# Fitting a Helical Minibinder to a Lysozyme Inhibitor Domain

The surface this binder covers is a stretch of β-strands and adjoining loops, where leucine, isoleucine, alanine and threonine side chains lie among positively charged arginines and a lysine. It belongs to the target, a C-type lysozyme inhibitor domain-containing protein from Sphingomonadales. All structures and outcomes here come from computational assessment of the interface, with nothing measured experimentally.

Target sequence: MRRSAPLALAAATLMLAACASTPARTGTSYDCDRGTRLVVNYLPNAAIVRVNGRQTMTLRSTPANMGQIYENKSGARLHRTGNSVTWNTALRSAPESCRVAMRPL

Starting minibinder, 81 residues: SNMSPADIERIKELMRKLAGTDDPDEDDMDELLDLLADLREQENRAEVAADPEFRRLMTAVAEKHAPGNVILAYLYRDILQ

Here is the predicted structure of the unmutated complex.
């Protein structure tokens, strides 16, 4: 008759590595009125926008009377005025009003 | 998620094309910039950026075109660092 007796005394000393700082991909998250979610990285004279966690676009700033306008040739447009942001594309040309998200997306 | 091999090859194809011209097609440049910006969001970005061919091509494109393209200059520094 075979007997196996596991003698396992696992003294796992979990020494958490000291806070190794990994560069976080950061951006400002927005919730927009019609359900669009944006994550935006602002650059000098440009913005990188990720839409609904899927499509990433690079936009260039263009002259604006107020705030900053960022757009591409495909008709995507982000208009920032202080903490107010509007977003539209060629396919959804009516601008959405967006606000900084309460939680990161 | 990981950038697909097809998208990685498209990036390299665009970089080869754009490094070879002083007059880059605007639509090709825009496609490259969007793909590079998407690469930044991918889990395999460090693996792609470590490829010597990728690094050579991206350096060549940036040396030729980044002085006039703020997005390319930013993505070059951010991806290859």
């Amino acid at each position: 008759m075979r007997r196996s007796a596991p003698l396992a005394l696992a003294a796992a000393t979990l020494m958490l590595a000291a806070c190794a700082s990994t560069p976080a991909r950061t951006g400002t998250s927005y919730d927009c009125d019609r359900g669009t979610r944006l994550v935006v990285n602002y650059l000098p004279n440009a913005a990188i926008v990720r839409v609904n966690g899927r499509q990433t676009m690079t936009l260039r700033s263009t002259p604006a009377n107020m705030g900053q306008i960022y757009e591409n040739k495909s008709g995507a447009r982000l208009h920032r005025t202080g903490n107010s942001v509007t977003w539209n594309t060629a396919l959804r040309s009516a601008p959405e009003s967006c606000r900084v998200a309460m939680r990161p997306l | 998620s990981n950038m697909s091999p097809a998208d990685i090859e498209r990036i390299k194809e665009l970089m080869r094309k754009l490094a070879g011209t002083d007059d880059p097609d605007e639509d090709d440049m825009d496609e490259l910039l969007d793909l590079l910006a998407d690469l930044r969001e991918q889990e395999n970005r460090a693996e792609v950026a470590a490829d010597p061919e990728f690094r050579r091509l991206m350096t060549a494109v940036a040396e030729k075109h980044a002085p006039g393209n703020v997005i390319l200059a930013y993505l070059y520094r951010d991806i290859l660092q």

In the starting model, the binder's helix 2 forms salt bridges from Glu26, Asp30 and Glu41 to target Lys73, Arg60 and Arg50, respectively, while its Leu33 and Asp34 meet target Thr58. On helix 5, Ile71 rests against target Ala46, Thr58 and Arg60, and Tyr74 against target Leu43 and Ile48.

Every mutation is in the binder, and each variant is compared with the parent sequence, the best design up to that point.

## 1. Arg40→Pro

What happens when Arg40→Pro puts a proline into helix 2?

Prediction: The modelled interaction gets much stronger, and this variant becomes the parent sequence. Arg40 only grazes target Arg25, Asn41 and Ile48, and proline makes no lasting contact. Elsewhere, binder Asp38 gains a salt bridge to target Arg50 and contact with Thr56, while binder Asp30 loses its bridge to target Arg60. Removing a bulky positive side chain near a target arginine may let the helix settle better.

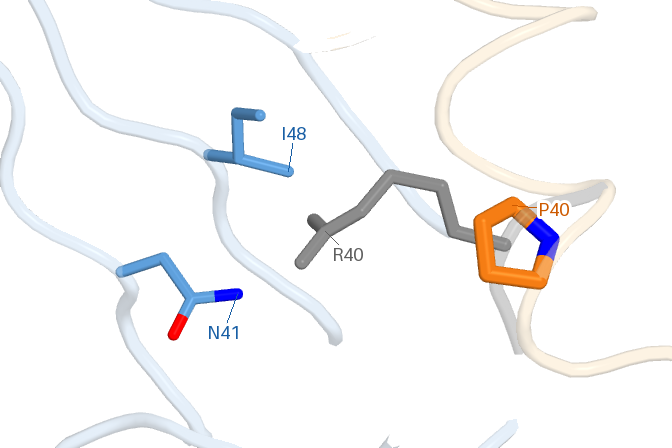
Arg40→Pro near target Asn41 and Ile48, with the old side chain gray, the new one orange and target residues blue. These views use one predicted model apiece and draw its polar contacts as dashes; some don't hold up in repeat predictions, and the text doesn't count them.

## 2. Asp34→Asn + Ile71→Gln

How does the binder respond to the amides introduced by Asp34→Asn + Ile71→Gln?

Prediction: Predicted affinity decreases sharply, and no reliable binding arrangement emerges. In the parent sequence, Asp34 hydrogen-bonds to the backbone and side chain of target Thr58, while Ile71 supplies nonpolar contact nearby. Either the lost charge or the more polar residue at 71 could be responsible.

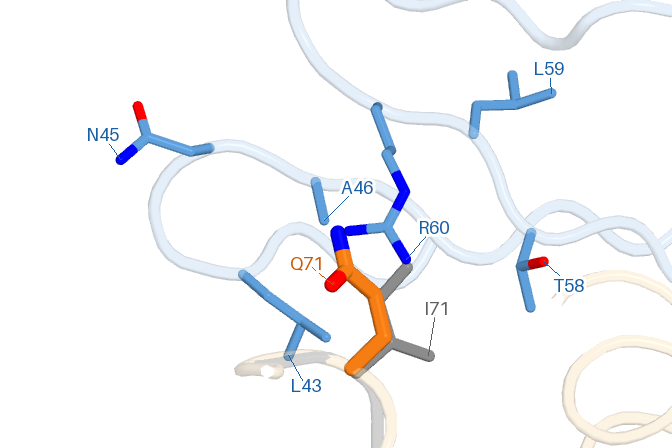
Ile71→Gln, overlaid on the parent's pose, with target residues including Ala46, Thr58 and Arg60.

## 3. Leu33→Tyr + Glu41→Lys

What does Leu33→Tyr + Glu41→Lys do along helix 2?

Prediction: This variant is predicted to bind far worse and cannot be placed with confidence. Lysine replaces the glutamate paired with target Arg50, plausibly turning attraction into repulsion. Tyrosine may also be too large where Leu33 meets target Thr58.

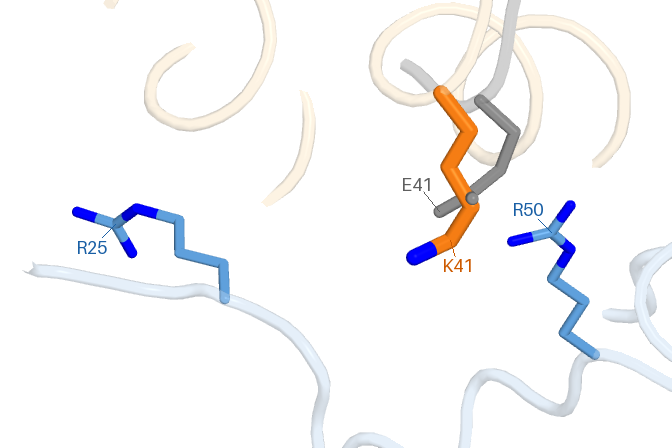
Glu41→Lys beside target Arg25 and Arg50.

## 4. Asp38→Glu + Glu41→Gly

Asp38→Glu + Glu41→Gly lengthens one acid on helix 2 and removes another; what follows?

Prediction: The modelled interaction gets weaker. Glu38 stays against target Thr56 and hydrogen-bonds to its backbone, but lacks the aspartate's salt bridge to target Arg50. Gly41 gives up its own bridge and scarcely reaches that arginine. Leaving target Arg50 without these partners is a likely cost.

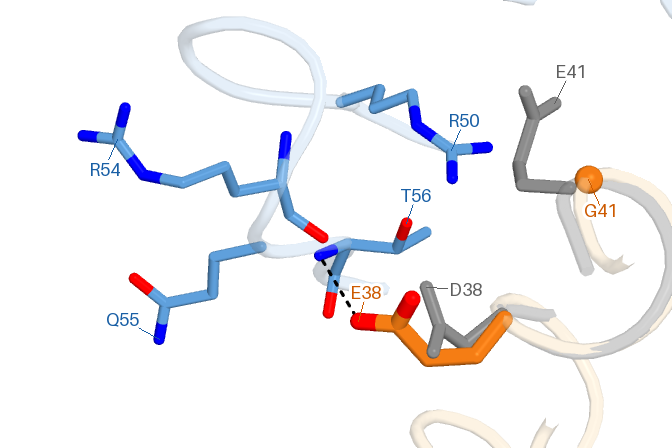
Asp38→Glu + Glu41→Gly with target Arg50, Arg54, Gln55 and Thr56.

## 5. Glu41→Tyr + Tyr74→His

How does Glu41→Tyr + Tyr74→His, which alters both contact helices, compare?

Prediction: It is superior by the score, and both mutations are carried forward. Tyr41 trades the salt bridge for packing against target Arg25 and Arg50. His74 keeps contact with target Leu43 but loses Ile48. Aromatic rings often lie favorably against arginine's flat charged group, which might explain the gain, although neither mutation is tested alone.

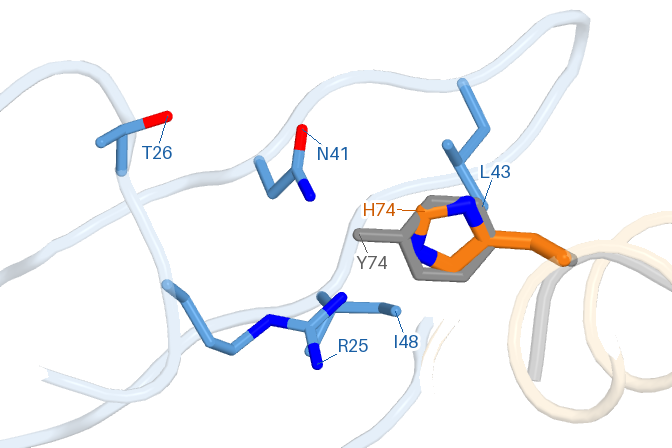
Tyr74→His among target residues including Asn41, Leu43 and Ile48.

## 6. Asn69→Gln + Ile71→Leu

What comes of Asn69→Gln + Ile71→Leu, in helix 5 and the loop before it?

Prediction: The pair is expected to hurt greatly, leaving no dependable model of the complex. Asn69 only brushes target Arg60, whereas Ile71 nestles against target Ala46, Thr58 and Arg60. Leucine is similarly hydrophobic but branches farther from the backbone, so shape may matter here.

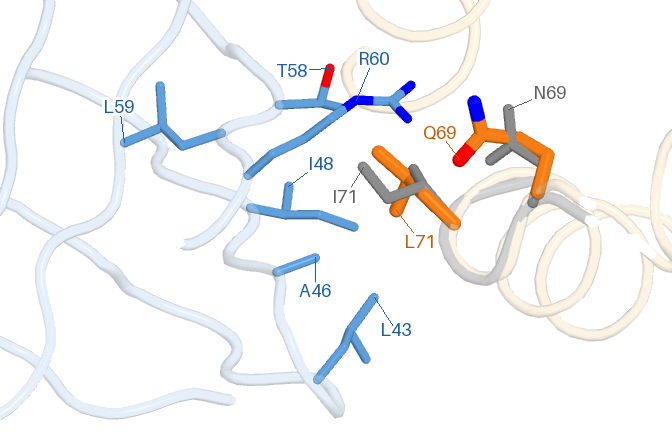
Asn69→Gln + Ile71→Leu, overlaid on the parent's pose, near target Ala46, Thr58 and Arg60.

## 7. Tyr41→Gly + Arg45→Met

Does Tyr41→Gly + Arg45→Met help or hurt?

Prediction: Predicted affinity decreases. Glycine has no side chain to replace the ring lying against target Arg25 and Arg50. Position 45, on helix 3, makes no persistent contact as either arginine or methionine, so the missing ring seems the likelier cause.

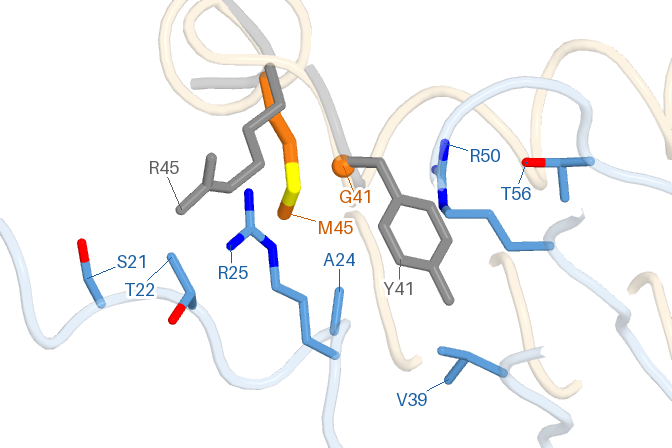
Tyr41→Gly + Arg45→Met with target residues including Ala24, Arg25 and Arg50.

## 8. Asn69→Asp + His74→Glu

What is the effect of adding negative charge through Asn69→Asp + His74→Glu?

Prediction: Predicted affinity increases, and the variant becomes the parent sequence. In the binder's loop, Asp69 forms a salt bridge with target Arg60, which asparagine hardly reaches. Glu74 leans on target Leu43 as histidine does. The new bridge is a plausible explanation, though both acids may suit this positively charged surface.

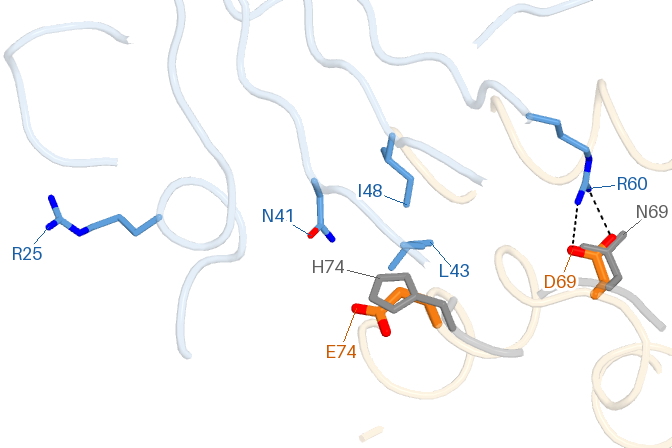
Asn69→Asp + His74→Glu with target Arg25, Asn41, Leu43, Ile48 and Arg60.

## 9. Asp30→Gln + Leu75→Asp

What if Asp30→Gln + Leu75→Asp takes an acid from helix 2 and adds one to helix 5?

Prediction: The variant is far inferior by the score, and its placement becomes uncertain. The parent's contacts are slight, Asp30 with target Thr58 and Lys73, and Leu75 with target Ile48, so they explain little. A charge at 75 might disturb the binder's own packing.

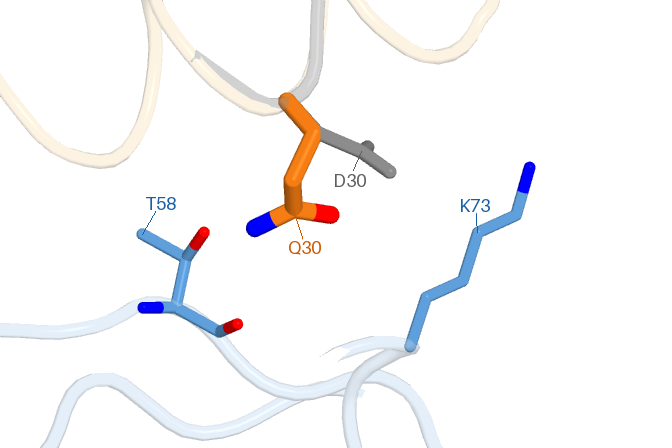
Asp30→Gln, overlaid on the parent's pose, near target Thr58 and Lys73.

## 10. Asp69→Phe + Asp78→Val

How do the hydrophobic replacements Asp69→Phe + Asp78→Val fare?

Prediction: The modelled interaction gets much weaker, and the binder shifts. Phe69 loses the salt bridge to target Arg60 and finds no stable contact. On helix 5, position 78 merely exchanges a glancing contact with target Pro23 for one with Leu43. Binder Asp30 now pairs with target Arg60, apparently without making up the loss.

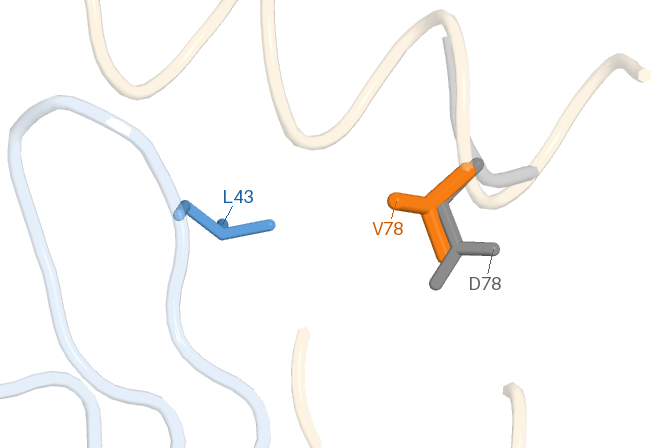
Asp78→Val beside target Leu43, with the old binder overlaid on the new pose.

## 11. Asp30→Ile + Ile71→Leu

Where does Asp30→Ile + Ile71→Leu leave the design?

Prediction: It is predicted to bind much worse. Leu71 retains target Thr58 and Arg60 but loses Ala46, and Ile30 has no consistent partner. The binder moves, bringing its Ala37 against target Ile48. Both variants containing Leu71 fare badly, suggesting a preference for isoleucine, although each carries another mutation.

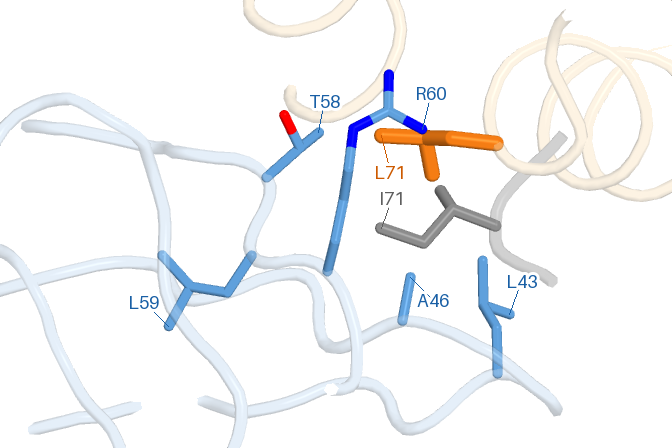
Ile71→Leu with target Leu43, Ala46, Thr58, Leu59 and Arg60.

## 12. Asp34→Asn + Asp38→His

What changes when Asp34→Asn + Asp38→His replaces acids on neighboring turns of helix 2?

Prediction: These mutations are expected to hurt. Asn34 preserves the hydrogen bonds to target Thr58. His38 contacts target Thr56 and bonds to its backbone, but the salt bridge to target Arg50 disappears. That loss may outweigh the new contacts from binder Ala37, Glu74 and Leu75 to target Thr56, Asn41 and Ile48, respectively.

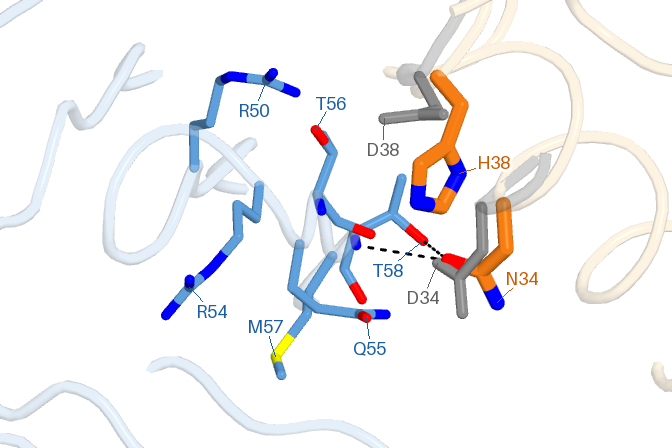
Asp34→Asn + Asp38→His facing target residues including Arg50, Thr56 and Thr58.

## 13. Ala37→Glu + Glu74→Phe

How does the interface take the larger side chains of Ala37→Glu + Glu74→Phe?

Prediction: Predicted affinity falls steeply, with no trustworthy docking arrangement. Ala37 lies just within reach of target Ile48, Thr56 and Thr58, where a long charged side chain may not fit. Position 74, beside target Leu43, accommodates rings in earlier designs, which points tentatively to Glu37.

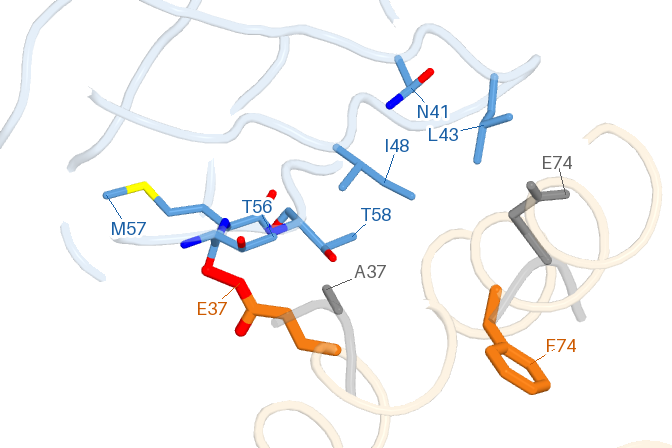
Ala37→Glu + Glu74→Phe with target residues including Leu43, Ile48, Thr56 and Thr58.

## 14. Leu33→His

What does Leu33→His do by itself on helix 2?

Prediction: The variant is inferior by the score. In the current parent sequence, Leu33 only skims target Thr58 and Arg60. Histidine sits more firmly against that threonine, and binder Arg45 gains contact with target Ala24. These contacts do not explain the decline; partly burying a polar ring could carry a cost.

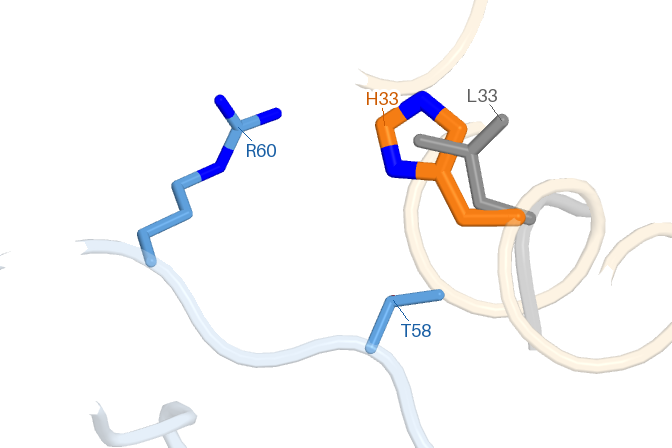
Leu33→His beside target Thr58 and Arg60.

## 15. Pro40→Trp + Asp69→Tyr

What results from the aromatic pair Pro40→Trp + Asp69→Tyr?

Prediction: Modelled binding weakens greatly. Unlike proline, Trp40 presses against target Arg25, Asn41 and Ile48, and in the shifted complex binder Tyr41 hydrogen-bonds to the backbone of target Val39 and Ile48. However, position 69 loses its salt bridge to target Arg60, as does binder Asp27 to target Lys73. The new contacts seem to come at the expense of more valuable ones.

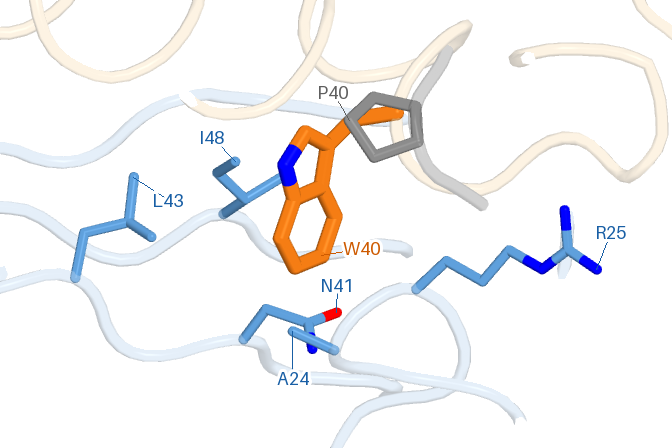
Pro40→Trp near target Arg25, Asn41 and Ile48, with the old binder overlaid on the new pose.

## 16. Asp38→Leu

How does Asp38→Leu, a nonpolar replacement of similar shape, compare?

Prediction: It is predicted to bind worse. Leu38 has a backbone hydrogen bond with target Thr56 but cannot form a salt bridge to target Arg50. Binder Asp34 and Tyr41 gain contacts with target Thr56, and binder Ile71 with target Ile48, without compensating. This single mutation isolates the value of Asp38, which probably lies in its carboxylate.

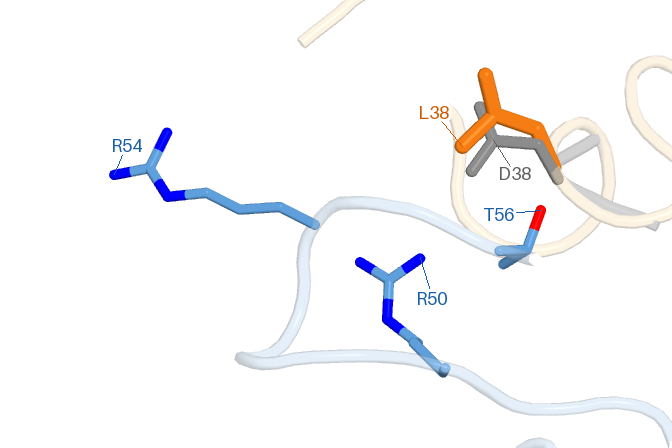
Asp38→Leu with target Arg50, Arg54 and Thr56.

## 17. Asp34→Tyr + Asp69→Glu

What happens with Asp34→Tyr + Asp69→Glu, a ring on helix 2 and a longer acid in the loop?

Prediction: Predicted affinity decreases greatly, and the binder adopts a different pose. Glu69 still pairs with target Arg60. Tyr34 abandons the hydrogen bonds to target Thr58 and lies instead among target Arg25, Asn41, Ile48, Arg50 and Thr56. Those lost bonds may be what aligns helix 2 along the strand.

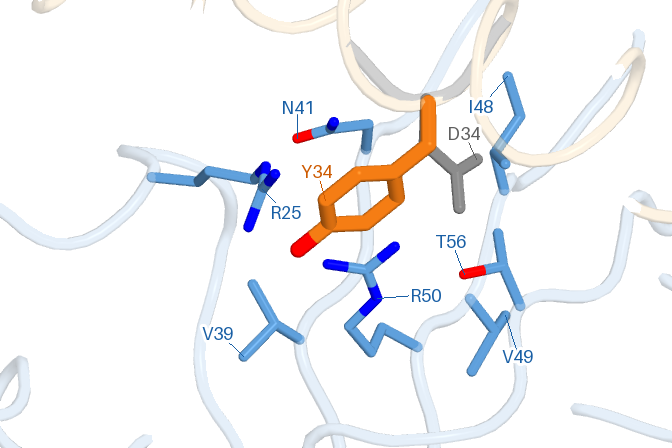
Asp34→Tyr near target Arg25, Asn41, Ile48, Arg50 and Thr56, with the old binder overlaid on the new pose.

## 18. Glu26→Asp + Asp69→Gln

How does Glu26→Asp + Asp69→Gln, shortening one acid and neutralizing another, turn out?

Prediction: The modelled interaction gets far weaker. Asp26 hardly reaches target Lys73, and Gln69 only grazes target Arg60, so both positions lose their salt bridges. The binder shifts, and its Ala37 meets target Ile48. Reach, charge or both could account for the drop.

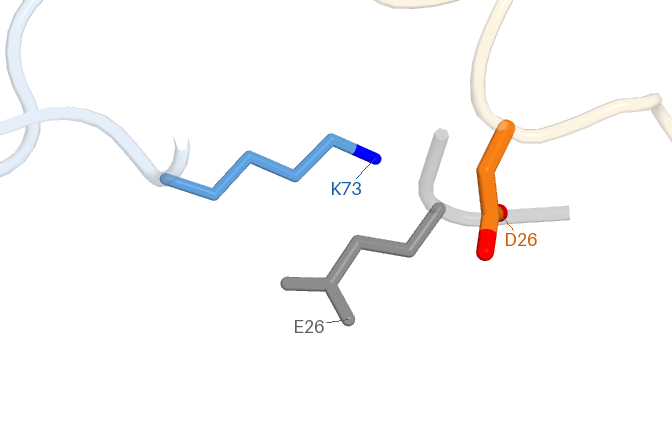
Glu26→Asp beside target Lys73.

## The best design and what the target favors

Variant 8 is the best overall and is predicted to bind far better than the start, with a confidently modelled interface. Its net changes are Arg40→Pro + Glu41→Tyr + Asn69→Asp + Tyr74→Glu.

Final sequence: SNMSPADIERIKELMRKLAGTDDPDEDDMDELLDLLADLPYQENRAEVAADPEFRRLMTAVAEKHAPGDVILAELYRDILQ

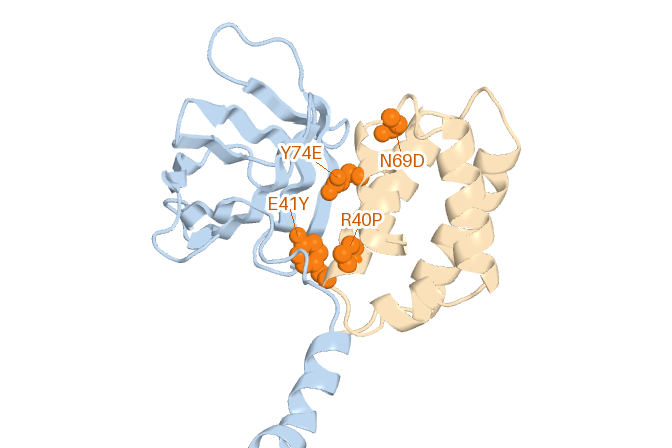
The final complex, with the target pale blue, the binder pale orange and side chains that differ from the start as orange spheres.

The predictions favor acids placed to meet the target's positive charges: binder Glu26 and Asp27 at target Lys73, binder Asp38 at target Arg50, and binder Asp69 at target Arg60. Asp38 is supported by a single mutation, while the case for Asp69 rests on several paired changes. Binder Asp34 and Asp38 also hold helix 2 along the strand through hydrogen bonds to target Thr58 and Thr56.

For packing, the models favor the binder's β-branched Ile71 against target Ala46, Thr58 and Arg60, and its aromatic Tyr41 against target Arg50. Binder Val70 and Glu74 cover target Pro44 and Leu43, with position 74 appearing relatively tolerant. Binder positions with little contact matter too: proline is preferred to arginine at 40, and leucine to histidine at 33.

The predictions argue against removing the paired acids and, less certainly because the mutations come in pairs, against bulky residues at 34 or 40, acids at 37 or 75, glycine or lysine at 41, and even leucine at 71. They favor keeping the salt bridges and strand hydrogen bonds aligned over adding contacts that move the binder.